The target was a bacterial NIPSNAP domain-containing protein, represented by a sequence that may cover only one domain. Its binding site combined strand, helix and loop residues, and the binder was a helical miniprotein of 63 residues.

Target sequence: MKNLLFTFILFFSFSLNAQYAVMSAVDLNDGAEEDYLKLEKFWSGIHQEAINQGLQTGWAVWKRTPQEGDEPGNNEYLIFNLYNSMEQLEKGYNAAELAQKVYKGKMSRRSIQRMMDGTGSESRERRNYILKVVDATILAGGSAKPGDIATLNLMDKKTDDFEKYESEVWKPIAEKNILNGRLRQWVLVEVTDRTENAYEGFTHFAWNLSGNQDVEFEGMSGFKWDKLWEGIESSRDMQDSEEYTLIYTAN

Starting binder sequence: MLKEIAKETIEEIKEKASRRILRVIFSQYFGDGELFDRLYDGVSDDDVTDDSVALLQFLARLL

Folding the sequences together gives this model.
Amino acid sequence: MKNLLFTFILFFSFSLNAQYAVMSAVDLNDGAEEDYLKLEKFWSGIHQEAINQGLQTGWAVWKRTPQEGDEPGNNEYLIFNLYNSMEQLEKGYNAAELAQKVYKGKMSRRSIQRMMDGTGSESRERRNYILKVVDATILAGGSAKPGDIATLNLMDKKTDDFEKYESEVWKPIAEKNILNGRLRQWVLVEVTDRTENAYEGFTHFAWNLSGNQDVEFEGMSGFKWDKLWEGIESSRDMQDSEEYTLIYTAN
Amino acid sequence: MLKEIAKETIEEIKEKASRRILRVIFSQYFGDGELFDRLYDGVSDDDVTDDSVALLQFLARLL
Repeated sequence: MKNLLFTFILFFSFSLNAQYAVMSAVDLNDGAEEDYLKLEKFWSGIHQEAINQGLQTGWAVWKRTPQEGDEPGNNEYLIFNLYNSMEQLEKGYNAAELAQKVYKGKMSRRSIQRMMDGTGSESRERRNYILKVVDATILAGGSAKPGDIATLNLMDKKTDDFEKYESEVWKPIAEKNILNGRLRQWVLVEVTDRTENAYEGFTHFAWNLSGNQDVEFEGMSGFKWDKLWEGIESSRDMQDSEEYTLIYTAN
Repeated sequence: MLKEIAKETIEEIKEKASRRILRVIFSQYFGDGELFDRLYDGVSDDDVTDDSVALLQFLARLL
């Protein structure tokens, strides 16, 4: 048996099947956004090096789109750190060592340390979540790029068959909308732990990478689908979508 | 005084998150779970340094 097929599957699995994540929801101090973005740009180099060494599988910074009813001056960001196993997630790495490698000849050691020491000083609050990917579609159109749009739907699981409804009813609908260009990816995520200050009103969320928004969303209808739809709606409570824009990424 | 700061900082941190998620957040920056465990389990006089207090205060900023 040729090992080529096994190697090919493993390569694509790494790029498409992050299994675990740490998500940080960041609420910035007033006026801190410019400095925060400089800091995250600095971190992007470190995360890219960690990915190159196989220490994590992805990283991204997403900015929340302000909505009606938001408090004035809200600047909220989501940071995703992606991993292929809980072992990789729990091991971490010495970020200072990677920073010295990445920025050698570009920044002094003191400047590097000063940037790293500033981490967290631009935020008034961080909420942290450990996440597990339950299911996902393919990703159409290549890796997400800065400026791409995603939506977040928080969901509170109510029944044991919730994940089965999402994978067997919703995922095919998402796939239909990937084929028509409306959507590029759907990911179902479970929250397995969170910090004490984190919002507790959800157990899962859907992360949807948007495609062509001019294409109308295609649902499904008919007697069988009406019954399946009743099942999925009774299996969880879902909150209104939140919109995010990709600012930085490493993969 | 330094031991008191360390104890107060670790007590603050423990109220904000489970041991598991604290260890994960710490490891994202330092990759040293054994150091985290020593700091979390009970700071002995040998573990209390300016550096270890700075690490705890850094972690507190991320919560």

The site included the target's strand residues Val22, Arg126, Asn128, Ile130 and Asp193, helix residues Trp43, Leu89 and Glu90, and loop residues Tyr93, Thr119 and Glu196. All structures and binding outcomes were computed, and none was measured in the laboratory. Changes below refer to the binder, and their contact partners to the target. Each variant was compared with the parent sequence, the best design up to that point.

The first variant was Ile21Thr/Val24Ile/Ser52Val. In the binder's second helix, Ile21 lay against target Asn128, Ile130, Asp193, Arg194 and Thr195, and Val24 against Leu89 and Ile130. Ser52, in the fourth helix, had no stable partner. According to the prediction, these changes made the binder far worse at holding the target. It could not be placed reliably, so contacts offered no explanation, although polar threonine may have been a poor neighbour for Ile130.

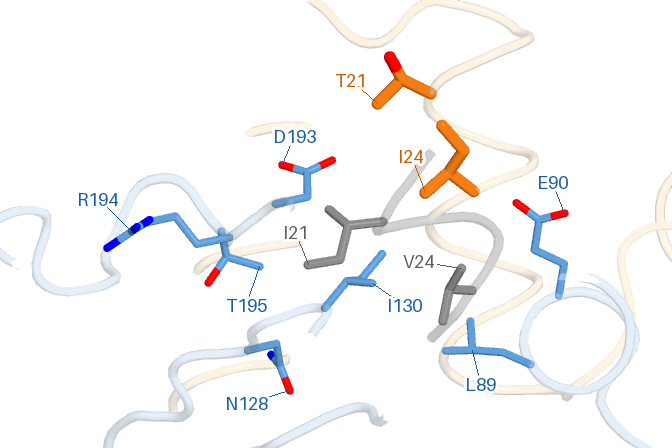
Ile21Thr and Val24Ile overlaid on the earlier pose near target Leu89, Ile130 and Asp193, with old side chains gray, new ones orange and target residues blue. Throughout, dashed lines are the polar contacts of just the one model drawn; the text counts only contacts that most of the models share.

Lys16His/Ser27Leu/Gln28Tyr altered the first and second helices. Lys16 shared a backbone hydrogen bond with target Glu196, Ser27 bonded to the backbones of Glu90 and Tyr93, and Gln28 touched Val22. The changes made predicted binding much weaker. No dependable pose emerged. Leucine lacks serine's hydrogen-bonding hydroxyl, but its effect could not be separated from the others.

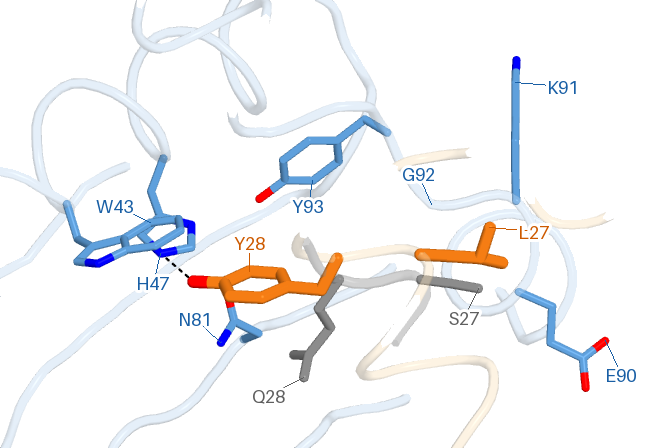
Gln28Tyr and Ser27Leu near target Asn81, Glu90 and Tyr93.

Ile21Val shortened the side chain that spanned target Asn128, Ile130 and Asp193 to Thr195. When the binder took on this change, the result was a predicted improvement in binding, and the variant became the parent sequence. Val21 retained contact only with Asp193. Contacts alone did not explain the gain, though the smaller hydrophobic group may have let the helix settle more comfortably.

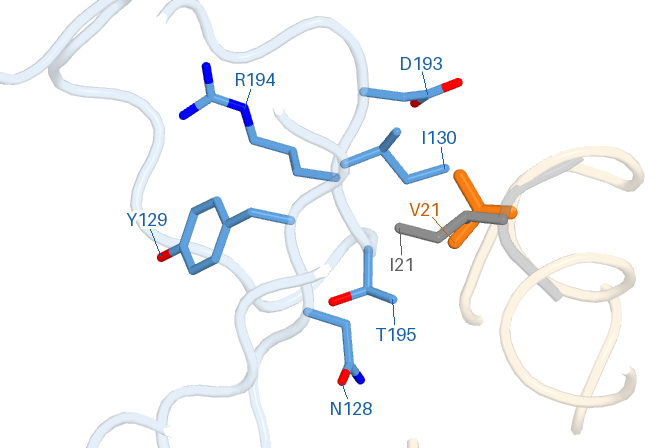
Ile21Val beside target Asn128, Ile130 and Asp193.

In Glu15Ser/Leu62Ile/Leu63Met, Leu62 had rested on target Arg126 and bonded through its backbone to Asn128. Glu15 only grazed Glu196, and the terminal Leu63 was similarly peripheral. Modelling suggested that the changes probably made no difference to binding, and they were not retained. Ile62 lost the Arg126 contact but kept the backbone bond, which may have mattered more. The other two positions remained marginal.

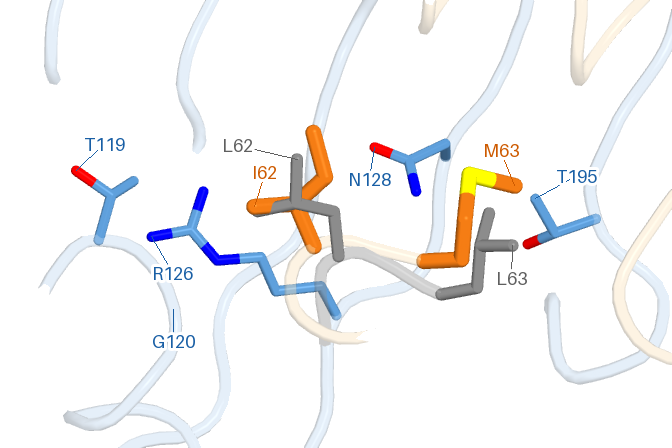
Leu62Ile and Leu63Met near target Arg126, Asn128 and Thr195.

Ser27Thr added a methyl group to the residue bonded to the target backbone at Glu90 and Tyr93. The prediction left the binder no better or worse at holding the target, and the parent sequence stood. Thr27 kept both interactions, consistent with its preserved hydroxyl.

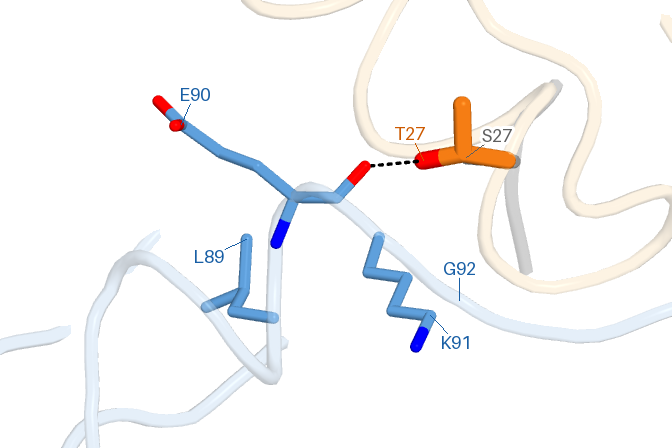
Ser27Thr beside target Leu89, Glu90 and Gly92.

Arg20Lys/Gln28Glu/Arg61Lys involved a salt bridge from Arg20 to target Asp193, the Gln28 contact with Val22, and hydrogen bonds from Arg61 to the Asp117 and Thr119 backbones. Together these changes made computed binding far weaker. Glu28 gained hydrogen bonds to Asn81 and Tyr83, but Lys20 scarcely reached Asp193 and Lys61 bonded only to Asp117. Lysine may have lacked the reach and multiple donors of arginine, and a partly buried glutamate may also have been costly.

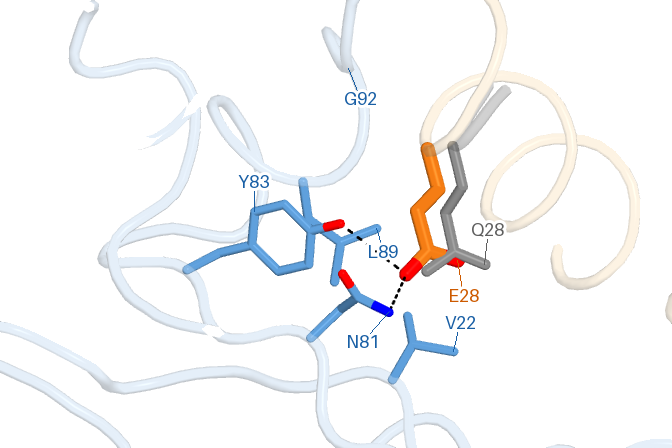
Gln28Glu among target Val22, Asn81 and Tyr83.

Val21Ile/Ile25Phe/Ser27Thr changed the second-helix residues that met target Asp193, Asn128 and the Glu90 backbone, respectively. With these changes, the expected result was a loss of binding. Ile21 spread across more of the target and Phe25 reached Val22, but the Arg20 salt bridge and the Gln28 contact disappeared. Since Thr27 alone had been neutral, added bulk at positions 21 and 25 was the likelier cause.

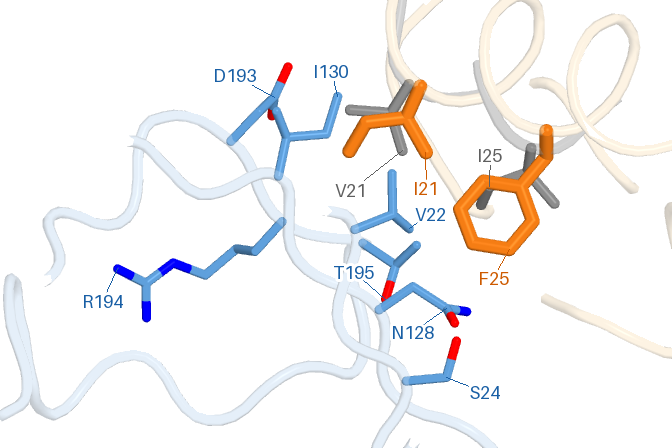
Val21Ile and Ile25Phe near target Val22, Asn128, Ile130 and Asp193.

Val24Ile/Ser27Trp/Phe58Ser replaced the valine against target Leu89 and Ile130, the serine bonded to Glu90 and Tyr93, and the fourth-helix ring on Thr119. In the model, this probably impaired binding severely. Ile24 kept its partners and added Glu90, and Ser58 bonded to the Asp117 backbone. Trp27, however, traded its hydrogen bonds for contact with Lys91 and Gly92, and the Arg20 salt bridge was lost. Bulk at position 27 and removal of the ring at 58 were both plausible causes.

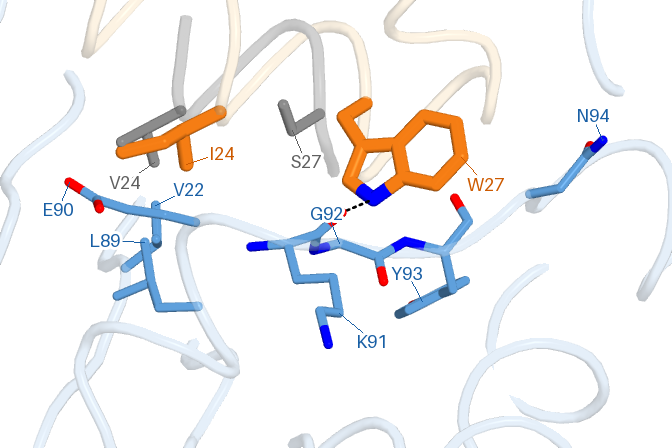
Ser27Trp and Val24Ile along target Leu89 to Asn94.

Before Lys16His/Ala17Lys/Tyr29Gly, Lys16 bonded to target Glu196, the loop residue Ala17 touched Thr195, and Tyr29 lay against Trp43 while bonding to the Ala95 backbone. According to the prediction, the variant held the target far less well. The backbone bonds survived, and His16 met Thr195 in place of residue 17, but Gly29 offered nothing to Trp43. Losing that aromatic contact, together with glycine's tendency to loosen helices, may have been responsible.

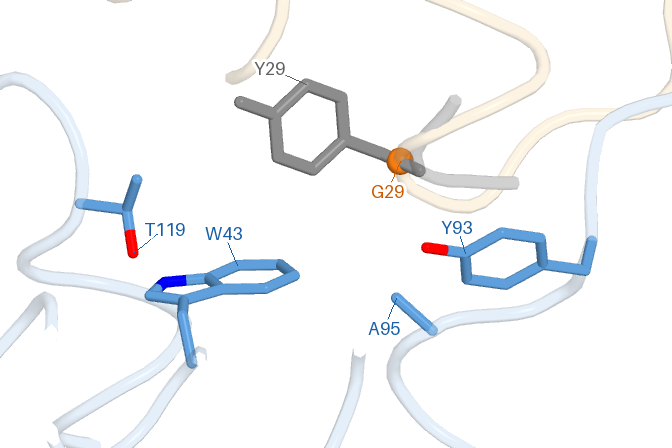
Tyr29Gly beside target Trp43, Tyr93 and Ala95.

Val24Ile/Tyr29Phe/Leu62Val made conservative replacements at the contacts with target Leu89 and Ile130, Trp43, and Arg126, respectively. The changes made predicted binding stronger, and all were carried into the parent sequence. Ile24 and Phe29 kept their partners, while Val62 kept the Asn128 backbone bond but, in this model, not the Arg126 contact. A closer hydrophobic fit was possible, but no single change could be credited.

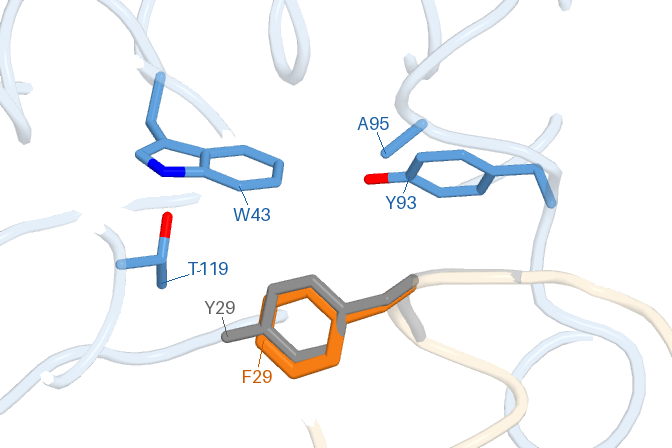
Tyr29Phe beside target Trp43, Tyr93 and Ala95.

Ile24Ala/Phe30Ile/Phe58Leu reduced the side chains against target Leu89 and Ile130 (Ile24) and Thr119 (Phe58), along with Phe30, whose backbone bonded to Tyr93. The computed result was a large loss of binding. The binder's position became uncertain, perhaps because so much hydrophobic surface had been removed at once.

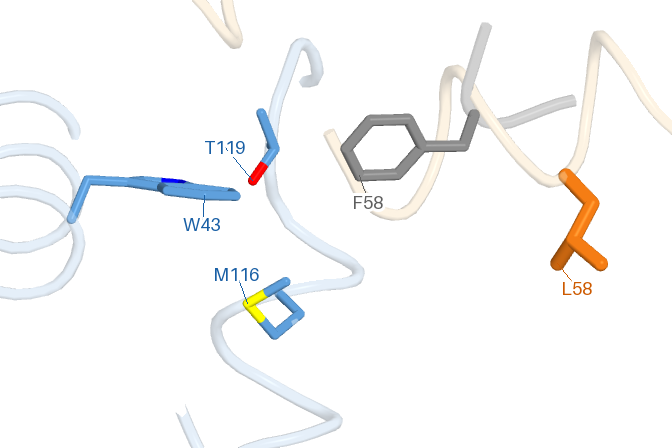
Phe58Leu overlaid on the earlier pose near target Trp43, Met116 and Thr119.

Glu15Ser/Ser27Thr/Phe29Tyr affected a faint contact with target Glu196, the bonds to Glu90 and Tyr93, and the ring against Trp43. These changes probably made no difference to modelled binding and were not adopted. Each position kept its interactions, although Gln28 left Val22. Either aromatic residue therefore appeared acceptable beside Trp43.

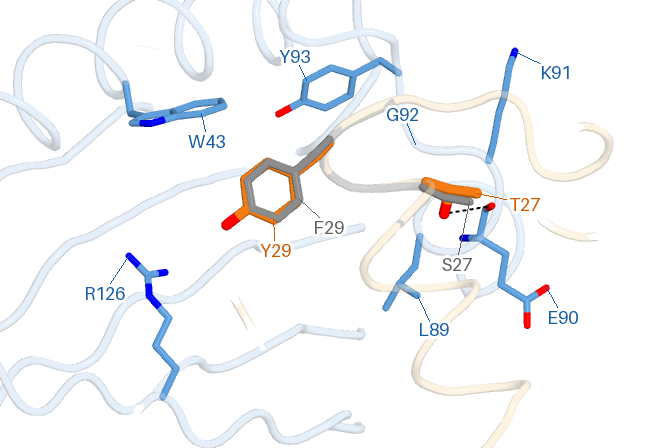
Phe29Tyr and Ser27Thr near target Trp43, Glu90 and Tyr93.

In Lys16Thr/Gln28Val/Phe58Tyr, the original residues had met target Glu196, Val22 and Thr119, respectively. The prediction made this binder much worse at holding the target. With no trustworthy pose, the cause remained unresolved, although threonine and valine both favour helices less than the residues they replaced.

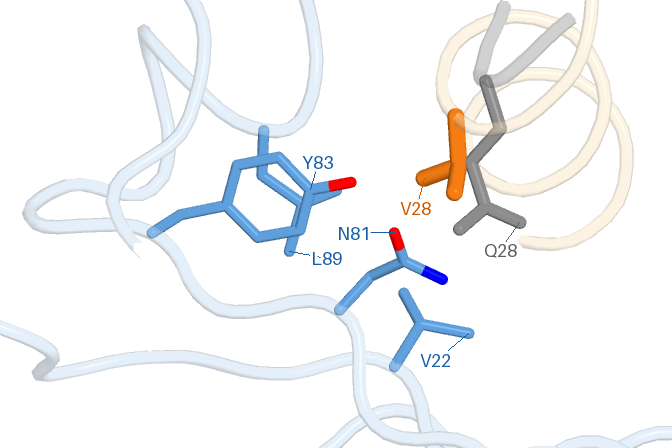
Gln28Val near target Val22, Asn81 and Tyr83.

Leu22Ala/Ser27Thr/Asp51Glu combined the Glu90 and Tyr93 contact position with second- and fourth-helix residues that had no consistent target partner. Predicted binding was stronger, and this variant became the parent sequence. Thr27 kept its bonds, Ala22 and Glu51 stayed off the interface, and the contacts of Ala17 and Gln28 lapsed. The interface did not explain the gain. Because Thr27 had earlier been neutral, an effect on the binder's own fold was plausible, as alanine and glutamate both suit helices.

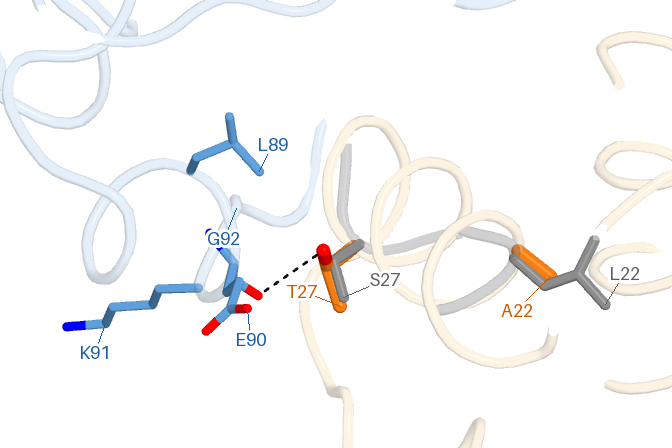
Ser27Thr and Leu22Ala, with target Leu89 to Gly92.

Ile24Leu moved the branch point of the side chain against target Leu89 and Ile130. The expected result was no change in binding, and the parent sequence was kept. Leu24 additionally reached Met86 and Glu90, and neighbouring binder residues gained contacts too. This patch apparently accepted either isomer, and extra contacts brought no evident benefit.

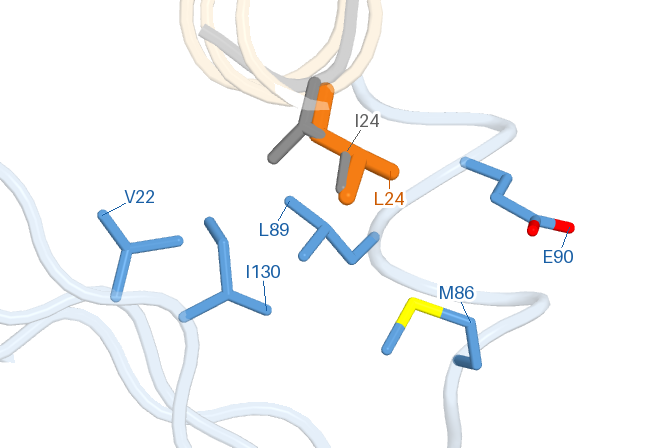
Ile24Leu among target Met86, Leu89, Glu90 and Ile130.

Ile24His/Phe30Trp/Arg61Phe altered the hydrophobic contact with target Leu89 and Ile130 and the residues bonded to Tyr93 and to Asp117 and Thr119. The calculation indicated that this probably impaired binding greatly. His24 left Ile130 for Val22 and Tyr83, Trp30 bonded to Asn94 instead, and Phe61 lay against Gly120 and Ser121 without arginine's hydrogen bonds. The Thr27 bond to Glu90 and the Val62 bond to Asn128 also vanished, suggesting that the rings had shifted the binder.

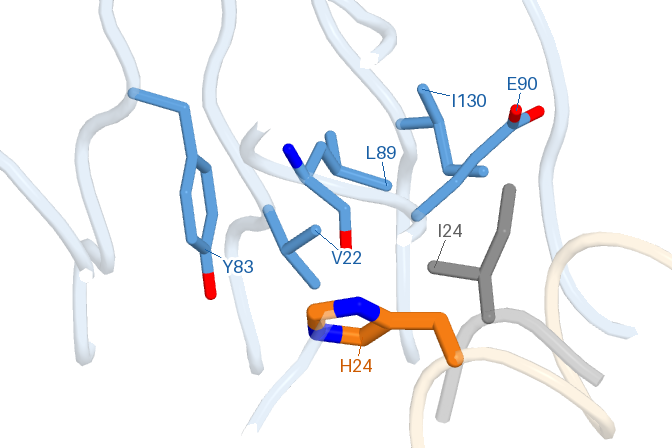
Ile24His among target Val22, Tyr83, Leu89 and Ile130.

Leu63Phe enlarged the terminal residue, which had only brushed target Arg126, Asn128, Thr195 and Asn197. According to the prediction, it made the binder worse at holding the target. Phe63 settled against Thr195, while Val62 lost a contact with Arg126 that was present in the parent sequence. The ring may have displaced the end of the helix on this polar surface.

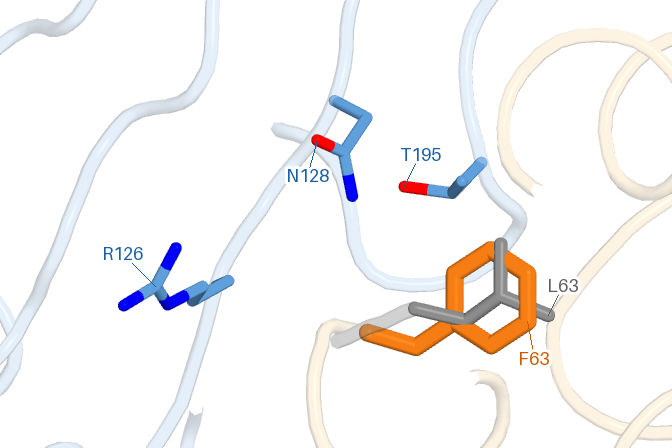
Leu63Phe near target Arg126, Asn128 and Thr195.

The best design overall carried Ile21Val, Val24Ile/Tyr29Phe/Leu62Val and Leu22Ala/Ser27Thr/Asp51Glu. Its interface was modelled with confidence, and it was predicted to bind far better than the starting binder.

Final binder sequence: MLKEIAKETIEEIKEKASRRVARIIFTQFFGDGELFDRLYDGVSDDDVTDESVALLQFLARVL

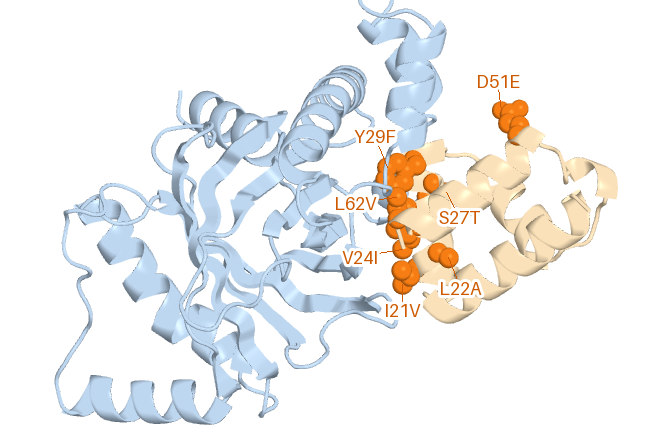
The final complex, with the target pale blue, the binder pale orange and side chains differing from the start shown as orange spheres.

The predictions favoured an interface centred on the binder's second helix. This called for arginine at position 20 to pair with target Asp193, compact valine at 21, isoleucine or leucine at 24 against Leu89 and Ile130, and isoleucine at 25 against Asn128. Position 27 suited serine or threonine, bonded to the Glu90 backbone, and position 29 suited phenylalanine or tyrosine against Trp43. In the fourth helix, the favoured designs kept Phe58 on target Thr119, Arg61 bonded to the Asp117 and Thr119 backbones, and an aliphatic residue at 62 whose backbone met Asn128.

The predictions disfavoured phenylalanine at 63 and, less certainly, bulk at 25 or 27, alanine or histidine at 24, and glycine at 29. Every variant replacing Lys16, Arg20, Gln28, Phe30, Phe58 or Arg61 fared much worse, though always alongside other changes. Overall, the models favoured modest changes in side-chain shape that preserved the hydrogen bonds and salt bridge over changes that merely added contacts.